Biochemist: What surface does this 67-residue minibinder cover? Its target is an F420-non-reducing hydrogenase iron-sulfur subunit D domain-containing protein from Thermodesulfobacteriota.

The target sequence is MKIVELLLGLSGMDRNRMQLRWVSAAEGQIFADFVTELSKVIQDLGPFDPEENKLRLAAVEGALNSPRLRWLIGMDRQITERENVYHAKLDENTYQELLRTAAEEEYQKALILEVLRDGPQSVRDISGKTGLPVYTVSQRLSDVEKTGQAEFCGYEGTTPKFIRLAA

The starting binder is QTRLVAFLIGDEILLVFDLGPDRREADLFTRYARNAGFDVDPDPRFIPYRNRDGEERELFIVRIRRR

Backbone model:
Amino acid sequence: MKIVELLLGLSGMDRNRMQLRWVSAAEGQIFADFVTELSKVIQDLGPFDPEENKLRLAAVEGALNSPRLRWLIGMDRQITERENVYHAKLDENTYQELLRTAAEEEYQKALILEVLRDGPQSVRDISGKTGLPVYTVSQRLSDVEKTGQAEFCGYEGTTPKFIRLAA
Amino acid sequence: QTRLVAFLIGDEILLVFDLGPDRREADLFTRYARNAGFDVDPDPRFIPYRNRDGEERELFIVRIRRR
């Protein structure tokens, strides 16, 4: 679940909007009480733009569905406050940085691919819609071109445009 | 037991469950939310993965909203 928390943080979600719980299908009333209490907490939270959140959530889902993050989720160590599995600090820090970098890159790629669902767009169009710096958009576009998820599709004037590819 | 991450998004709660491949638990949690007075989005996501022990698992992702 750390990768899910990382992705939601990258989407601009405040950590006070996140709750981690253990639940059981055998204890349905405990789950019901939990989500009921959460619905009350929503009223105390600040504004949350529905359209911008739709884009970000679609990007979180797209990133979670990436082969890279699906693999990392399966390999993730369950590090709870009680599982005190003492890894070498160097190995733990390296692993956490790997997770952070992977989550960030896959989220940025997914965000760009979501914006490209609307048709051909320039780097500046994508930057404006995603909030990512232009150079970050250019780097991630190169990444998704290498994997066949997007490509250059021509110019509007002197401005290059990119499209999302199927599959 | 099952891990759940819940996220408060506008007027919705996004639920992410870490489940086994048997969709029975997803159906149970959906029913519990409905019985508690929530509308459950009819288009959930299931993201399959294989854990370290080689077991097949799924992330079950669903939005709910208080009726």

Structural biologist: It covers a target strand, M18 to V23, and the largely hydrophobic faces of the surrounding helices. The binder's first strand pairs with that strand through backbone hydrogen bonds. All structures and binding changes here come from computation, not measurement.

Biochemist: What does R to L at position 45 of the binder do?

Structural biologist: Predicted affinity decreases. The arginine, on the fourth strand, forms a salt bridge with target E61. Leucine meets target L64 and N65 instead, apparently a poor exchange for the charge pair.

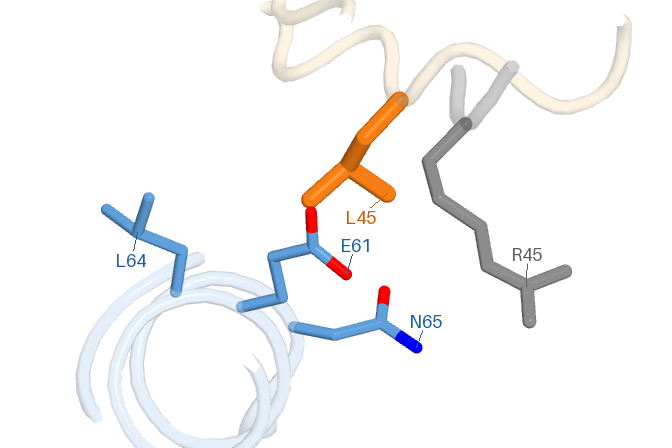
R to L at position 45, with the old side chain gray, the new one orange, and target E61, L64 and N65 blue. The close-ups each come from a single predicted structure, whose polar contacts are dashed; a bond that most other predictions lack is treated as absent in the text.

Biochemist: And L to E at position 4?

Structural biologist: This mutant is predicted to bind far more weakly. The first-strand leucine nestles against target V23, F31 and F34 and shares a backbone hydrogen bond with R21. Glutamate only grazes R21, probably because its charge is unwelcome in that hydrophobic patch.

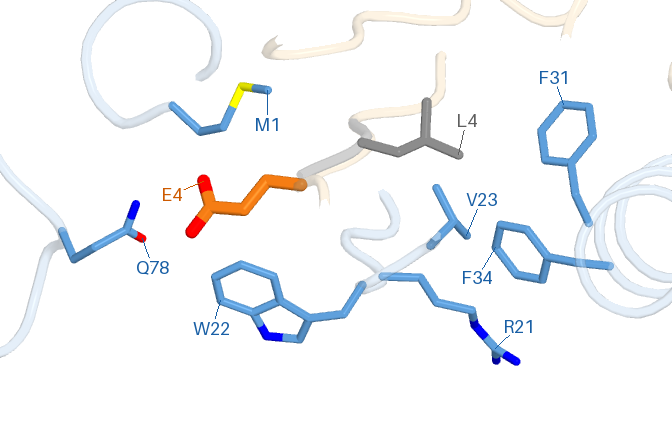
L to E at position 4, with target R21, V23, F31 and F34.

Biochemist: What about A to E at position 6, G to S at position 10 and I to Q at position 47?

Structural biologist: Predicted affinity falls sharply, and the binder cannot be placed reliably. Beforehand, A6 touches target F34, G10 skims the surface, and I47 meets target L64, N65 and R70. Making hydrophobic contacts polar may be costly, but no single mutation can be blamed.

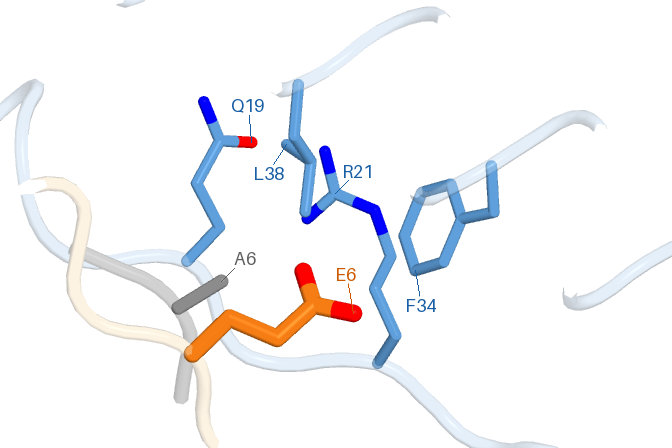
A to E at position 6, with target Q19, R21, F34 and L38.

Biochemist: How does T to V at position 2 fare?

Structural biologist: Predicted affinity is about unchanged, so threonine stays. These similarly shaped residues both touch target V23 and hydrogen-bond to it backbone to backbone.

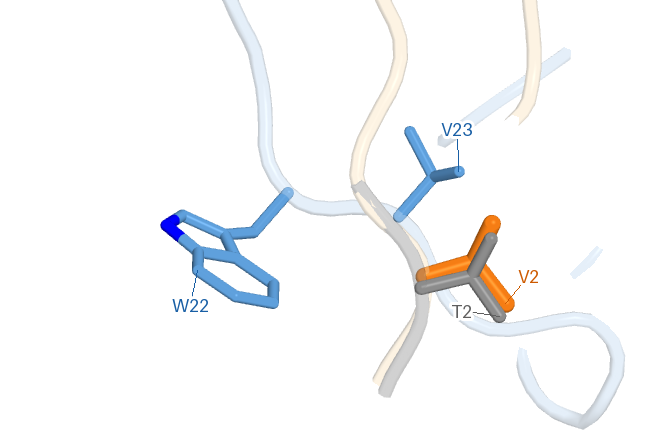
T to V at position 2, beside target W22 and V23.

Biochemist: What about T to H at position 2, V to I at position 16 and F to Y at position 29?

Structural biologist: Predicted affinity increases, making this the best design so far. On the binder's helix, Y29 keeps the ring's contacts with target V23, S24, A25 and F31 and adds hydrogen bonds to the S24 and A25 backbone. H2 retains only the backbone bond to target V23, while I16 still meets target M1 and V4. The new bonds may help, but the gain belongs to the set.

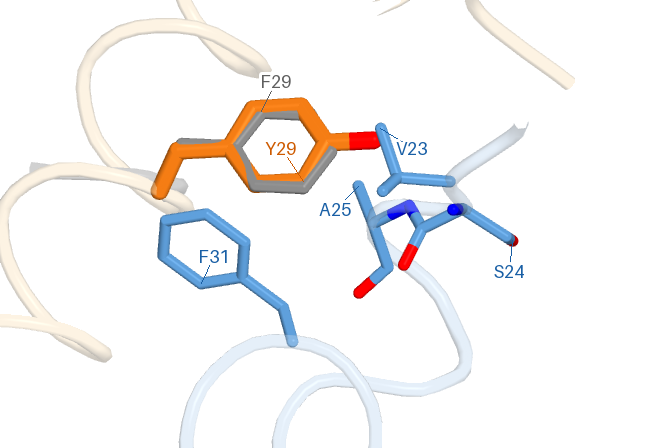
F to Y at position 29, with target V23, S24, A25 and F31.

Biochemist: With those carried forward, what does V to I at position 5 do?

Structural biologist: It makes little difference to predicted affinity, and valine stays. Isoleucine extends beyond target M1 and V4 to M18 and L20, without evident benefit.

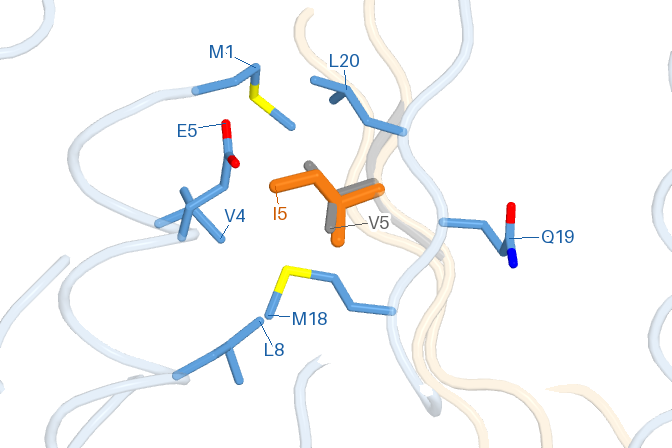
V to I at position 5, among target M1, V4, M18 and L20.

Biochemist: And L to M at position 8, F to W at position 38 and R to K at position 52?

Structural biologist: The mutant is predicted to bind more weakly. Methionine preserves leucine's contacts, including target L38, V41 and I42. Lysine keeps the backbone bond to target G74 and reaches R77. Tryptophan loses target T36, a possible cause that this combination cannot isolate.

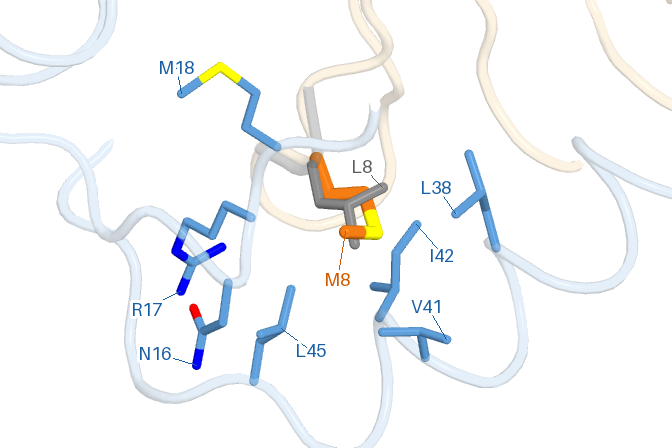
L to M at position 8, with target R17, L38, V41, I42 and L45.

Biochemist: What happens with I to L at position 9?

Structural biologist: This one is predicted to bind more tightly and becomes the best design so far. Either loop residue rests against target F48 and L57, while binder V5 gains contact with target M18. Leucine's different branching may fit better, though the contacts hardly explain the gain.

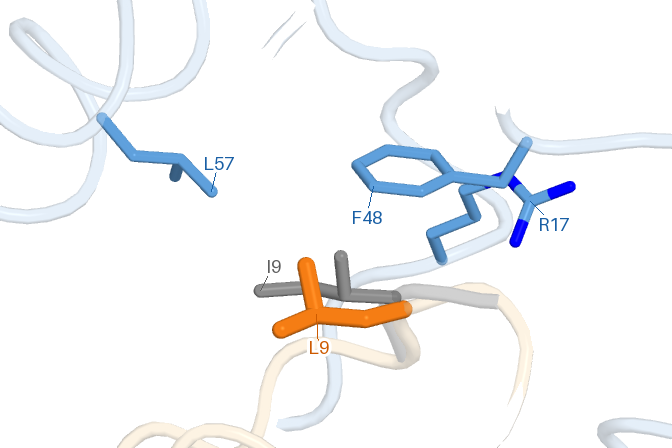
I to L at position 9, near target R17, F48 and L57.

Biochemist: Keeping L9, what about F to W at position 38 alone?

Structural biologist: Predicted affinity goes down. The third-strand phenylalanine lies along target V35, T36 and S39, and tryptophan again loses T36. Binder R45 also loses its packing against target E61. The larger ring seems to suit this helix face less well.

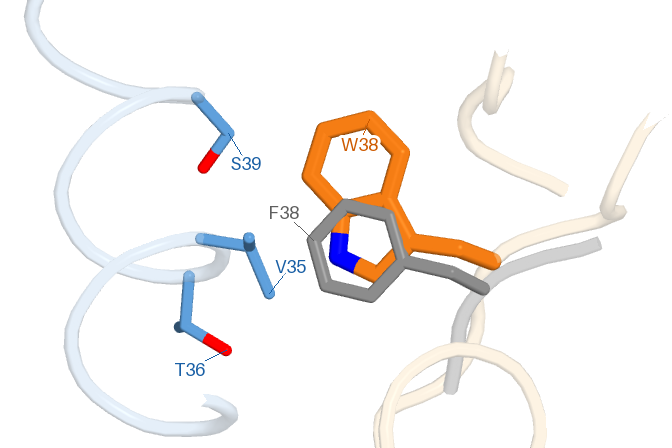
F to W at position 38, against target V35, T36 and S39.

Biochemist: And Y to H at position 32?

Structural biologist: Predicted binding is much the same, so tyrosine remains. From the binder's helix, histidine keeps the hydrogen bond to the target's A25 backbone and the contacts with G28 and F31. A smaller polar ring apparently suffices.

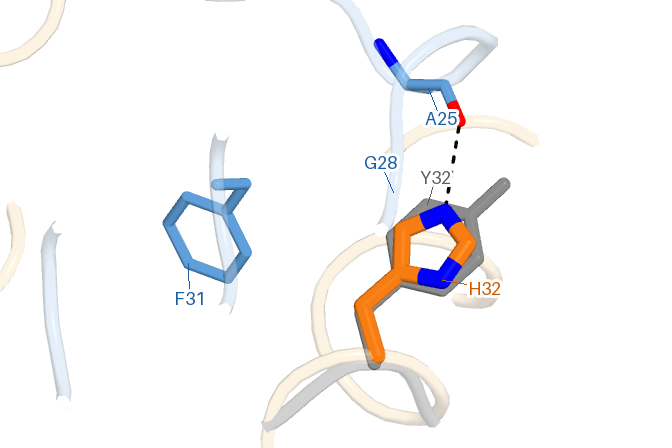
Y to H at position 32, with target A25, G28 and F31.

Biochemist: What of L to F at position 4, F to L at position 7 and Y to M at position 32?

Structural biologist: There is a large decrease in predicted affinity. F4 retains leucine's partners, but L7 no longer reaches target L8, M18 or F48, and M32 loses the hydrogen bond to target A25. Lost contacts and crowding at position 4 could each contribute.

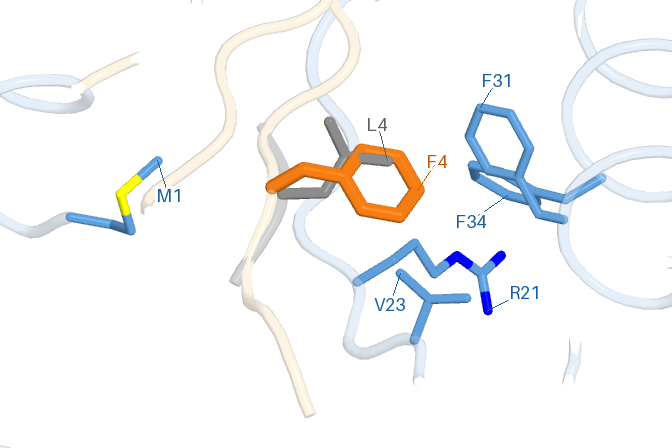
L to F at position 4, among target R21, V23, F31 and F34.

Biochemist: How about P to R at position 48?

Structural biologist: Predicted affinity holds roughly steady, and proline is kept. Both residues hydrogen-bond to target R70 through their own backbone, which may be why the side chain matters little.

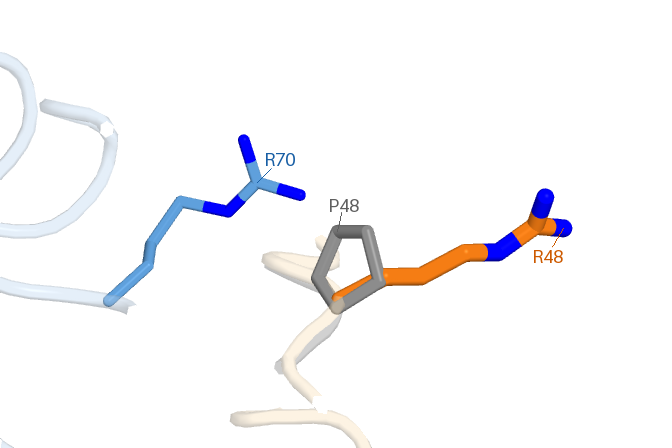
P to R at position 48, beside target R70.

Biochemist: What about L to V at position 4, V to R at position 5 and A to V at position 6?

Structural biologist: This mutant is predicted to bind much more weakly. The strand pairing survives, but the shorter residue at position 4 loses target F31 and F34. Arginine bonds to the target's M1 backbone, yet loses M18 and brings charge among hydrophobic residues. V6 adds contacts with target Q19 and L38. Together they suggest that strand pairing needs well-fitted side chains too.

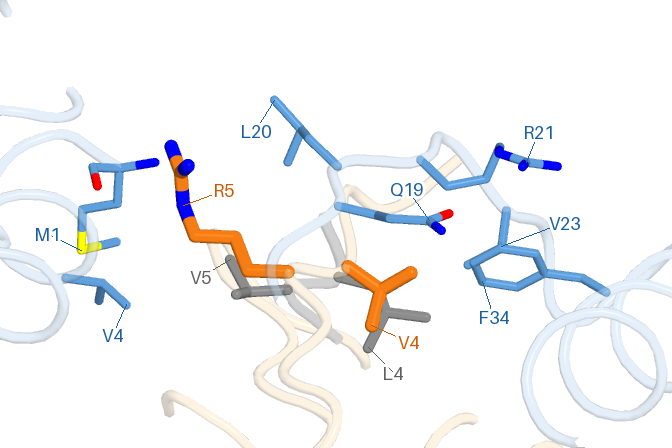
V to R at position 5 and L to V at position 4, with target M1, V4, L20, V23 and F34.

Biochemist: And F to Y at position 17?

Structural biologist: Weaker binding is predicted. The second-strand ring still touches target V23 and F31, but binder L4 and L15 both lose F31. The added hydroxyl may disturb this hydrophobic cluster.

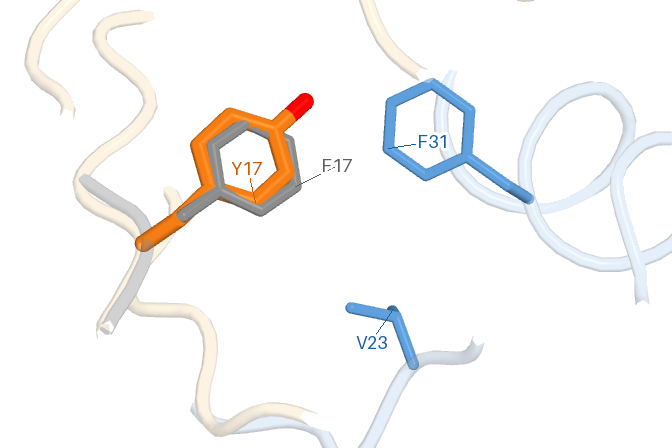
F to Y at position 17, with target V23 and F31.

Biochemist: What comes of Q to W at position 1, F to Y at position 7 and L to W at position 59?

Structural biologist: Predicted affinity drops steeply. W1 spreads from target W22 to V23, S24 and E27, and W59 from target L64 to I3 and V4. Y7 bonds to the target's D14 backbone but loses L8 and F48. Binder I47 and Y49 also lose target R70, so the added bulk may shift the fit.

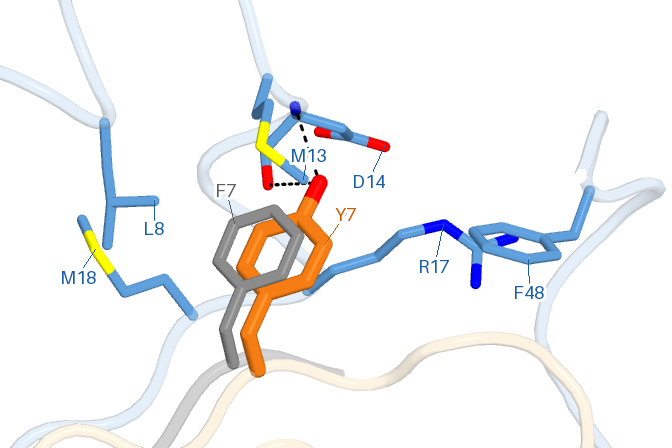
F to Y at position 7, with target L8, M13, D14, M18 and F48.

Biochemist: What does H to L at position 2 do?

Structural biologist: It lowers predicted affinity. Leucine keeps the backbone bond and adds packing against target V23, while binder L28 loses target A25. These small shifts offer no clear explanation.

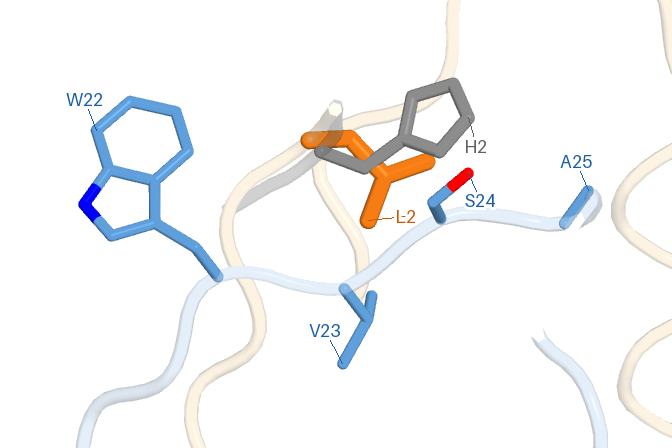
H to L at position 2, near target W22, V23, S24 and A25.

Biochemist: And R to Y at position 45?

Structural biologist: The mutant is predicted to bind more weakly. Tyrosine still touches target E61 but cannot form the salt bridge. As with leucine here, the missing positive charge is the likely cause.

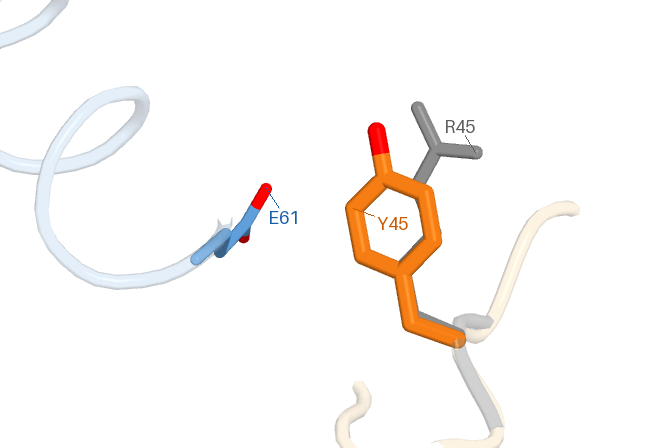
R to Y at position 45, beside target E61.

Biochemist: How does L to Y at position 14 fare?

Structural biologist: Predicted affinity decreases. The second-strand leucine only brushes target L57, whereas tyrosine lies against L57 and hydrogen-bonds to target E61. The added contacts do not account for the loss.

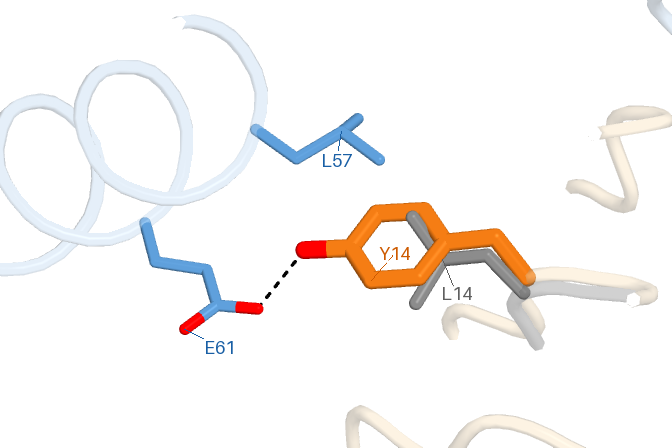
L to Y at position 14, with target L57 and E61.

Biochemist: What about R to Q at position 3, V to I at position 5 and Y to F at position 29?

Structural biologist: Predicted affinity barely moves, so these are not kept. Q3 still meets target M1 and W22, I5 loses target L20, and F29 gives up the hydrogen bonds to target S24 and A25. Unless the other mutations compensate, those bonds seem dispensable.

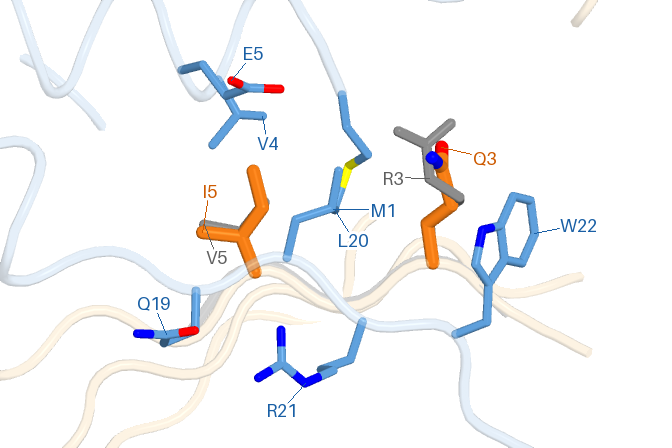
V to I at position 5 and R to Q at position 3, with target M1, V4, L20 and W22.

Biochemist: Which design is best overall?

Structural biologist: The one combining T to H at position 2, I to L at position 9, V to I at position 16 and F to Y at position 29. It is predicted to bind far more tightly than the starting design, with a confidently modelled interface.

Its sequence is QHRLVAFLLGDEILLIFDLGPDRREADLYTRYARNAGFDVDPDPRFIPYRNRDGEERELFIVRIRRR

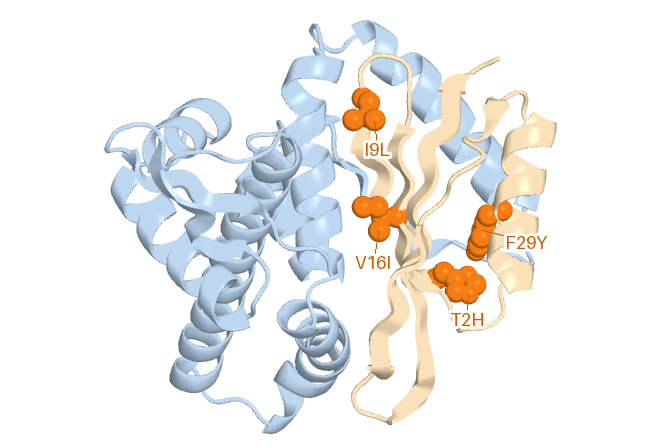
The final complex, with the target pale blue, the binder pale orange, and side chains that differ from the start as orange spheres.

Biochemist: So what does this target want from a binder?

Structural biologist: The predictions favor a strand whose positions 2, 4, 6 and 8 pair with the target backbone from V23 to R17, supported by closely fitted hydrophobic side chains. That means leucine at 4 and phenylalanine at 17 against target V23 and F31, valine or isoleucine at 5, leucine at 9, and phenylalanine at 38 along the target's helix. Arginine at 45 supplies the charge opposite target E61, and position 32 accepts tyrosine or histidine. Binder H2, I16 and Y29 are favored as a group. Keeping A6 and F7 looks prudent, though they change only in combinations.

The predictions disfavor glutamate at 4, losing the charge at 45, tryptophan at 38, leucine at 2, and tyrosine at 14 or 17. Extra contacts alone are a poor guide here, since a larger side chain can touch more of the target and still lower predicted affinity.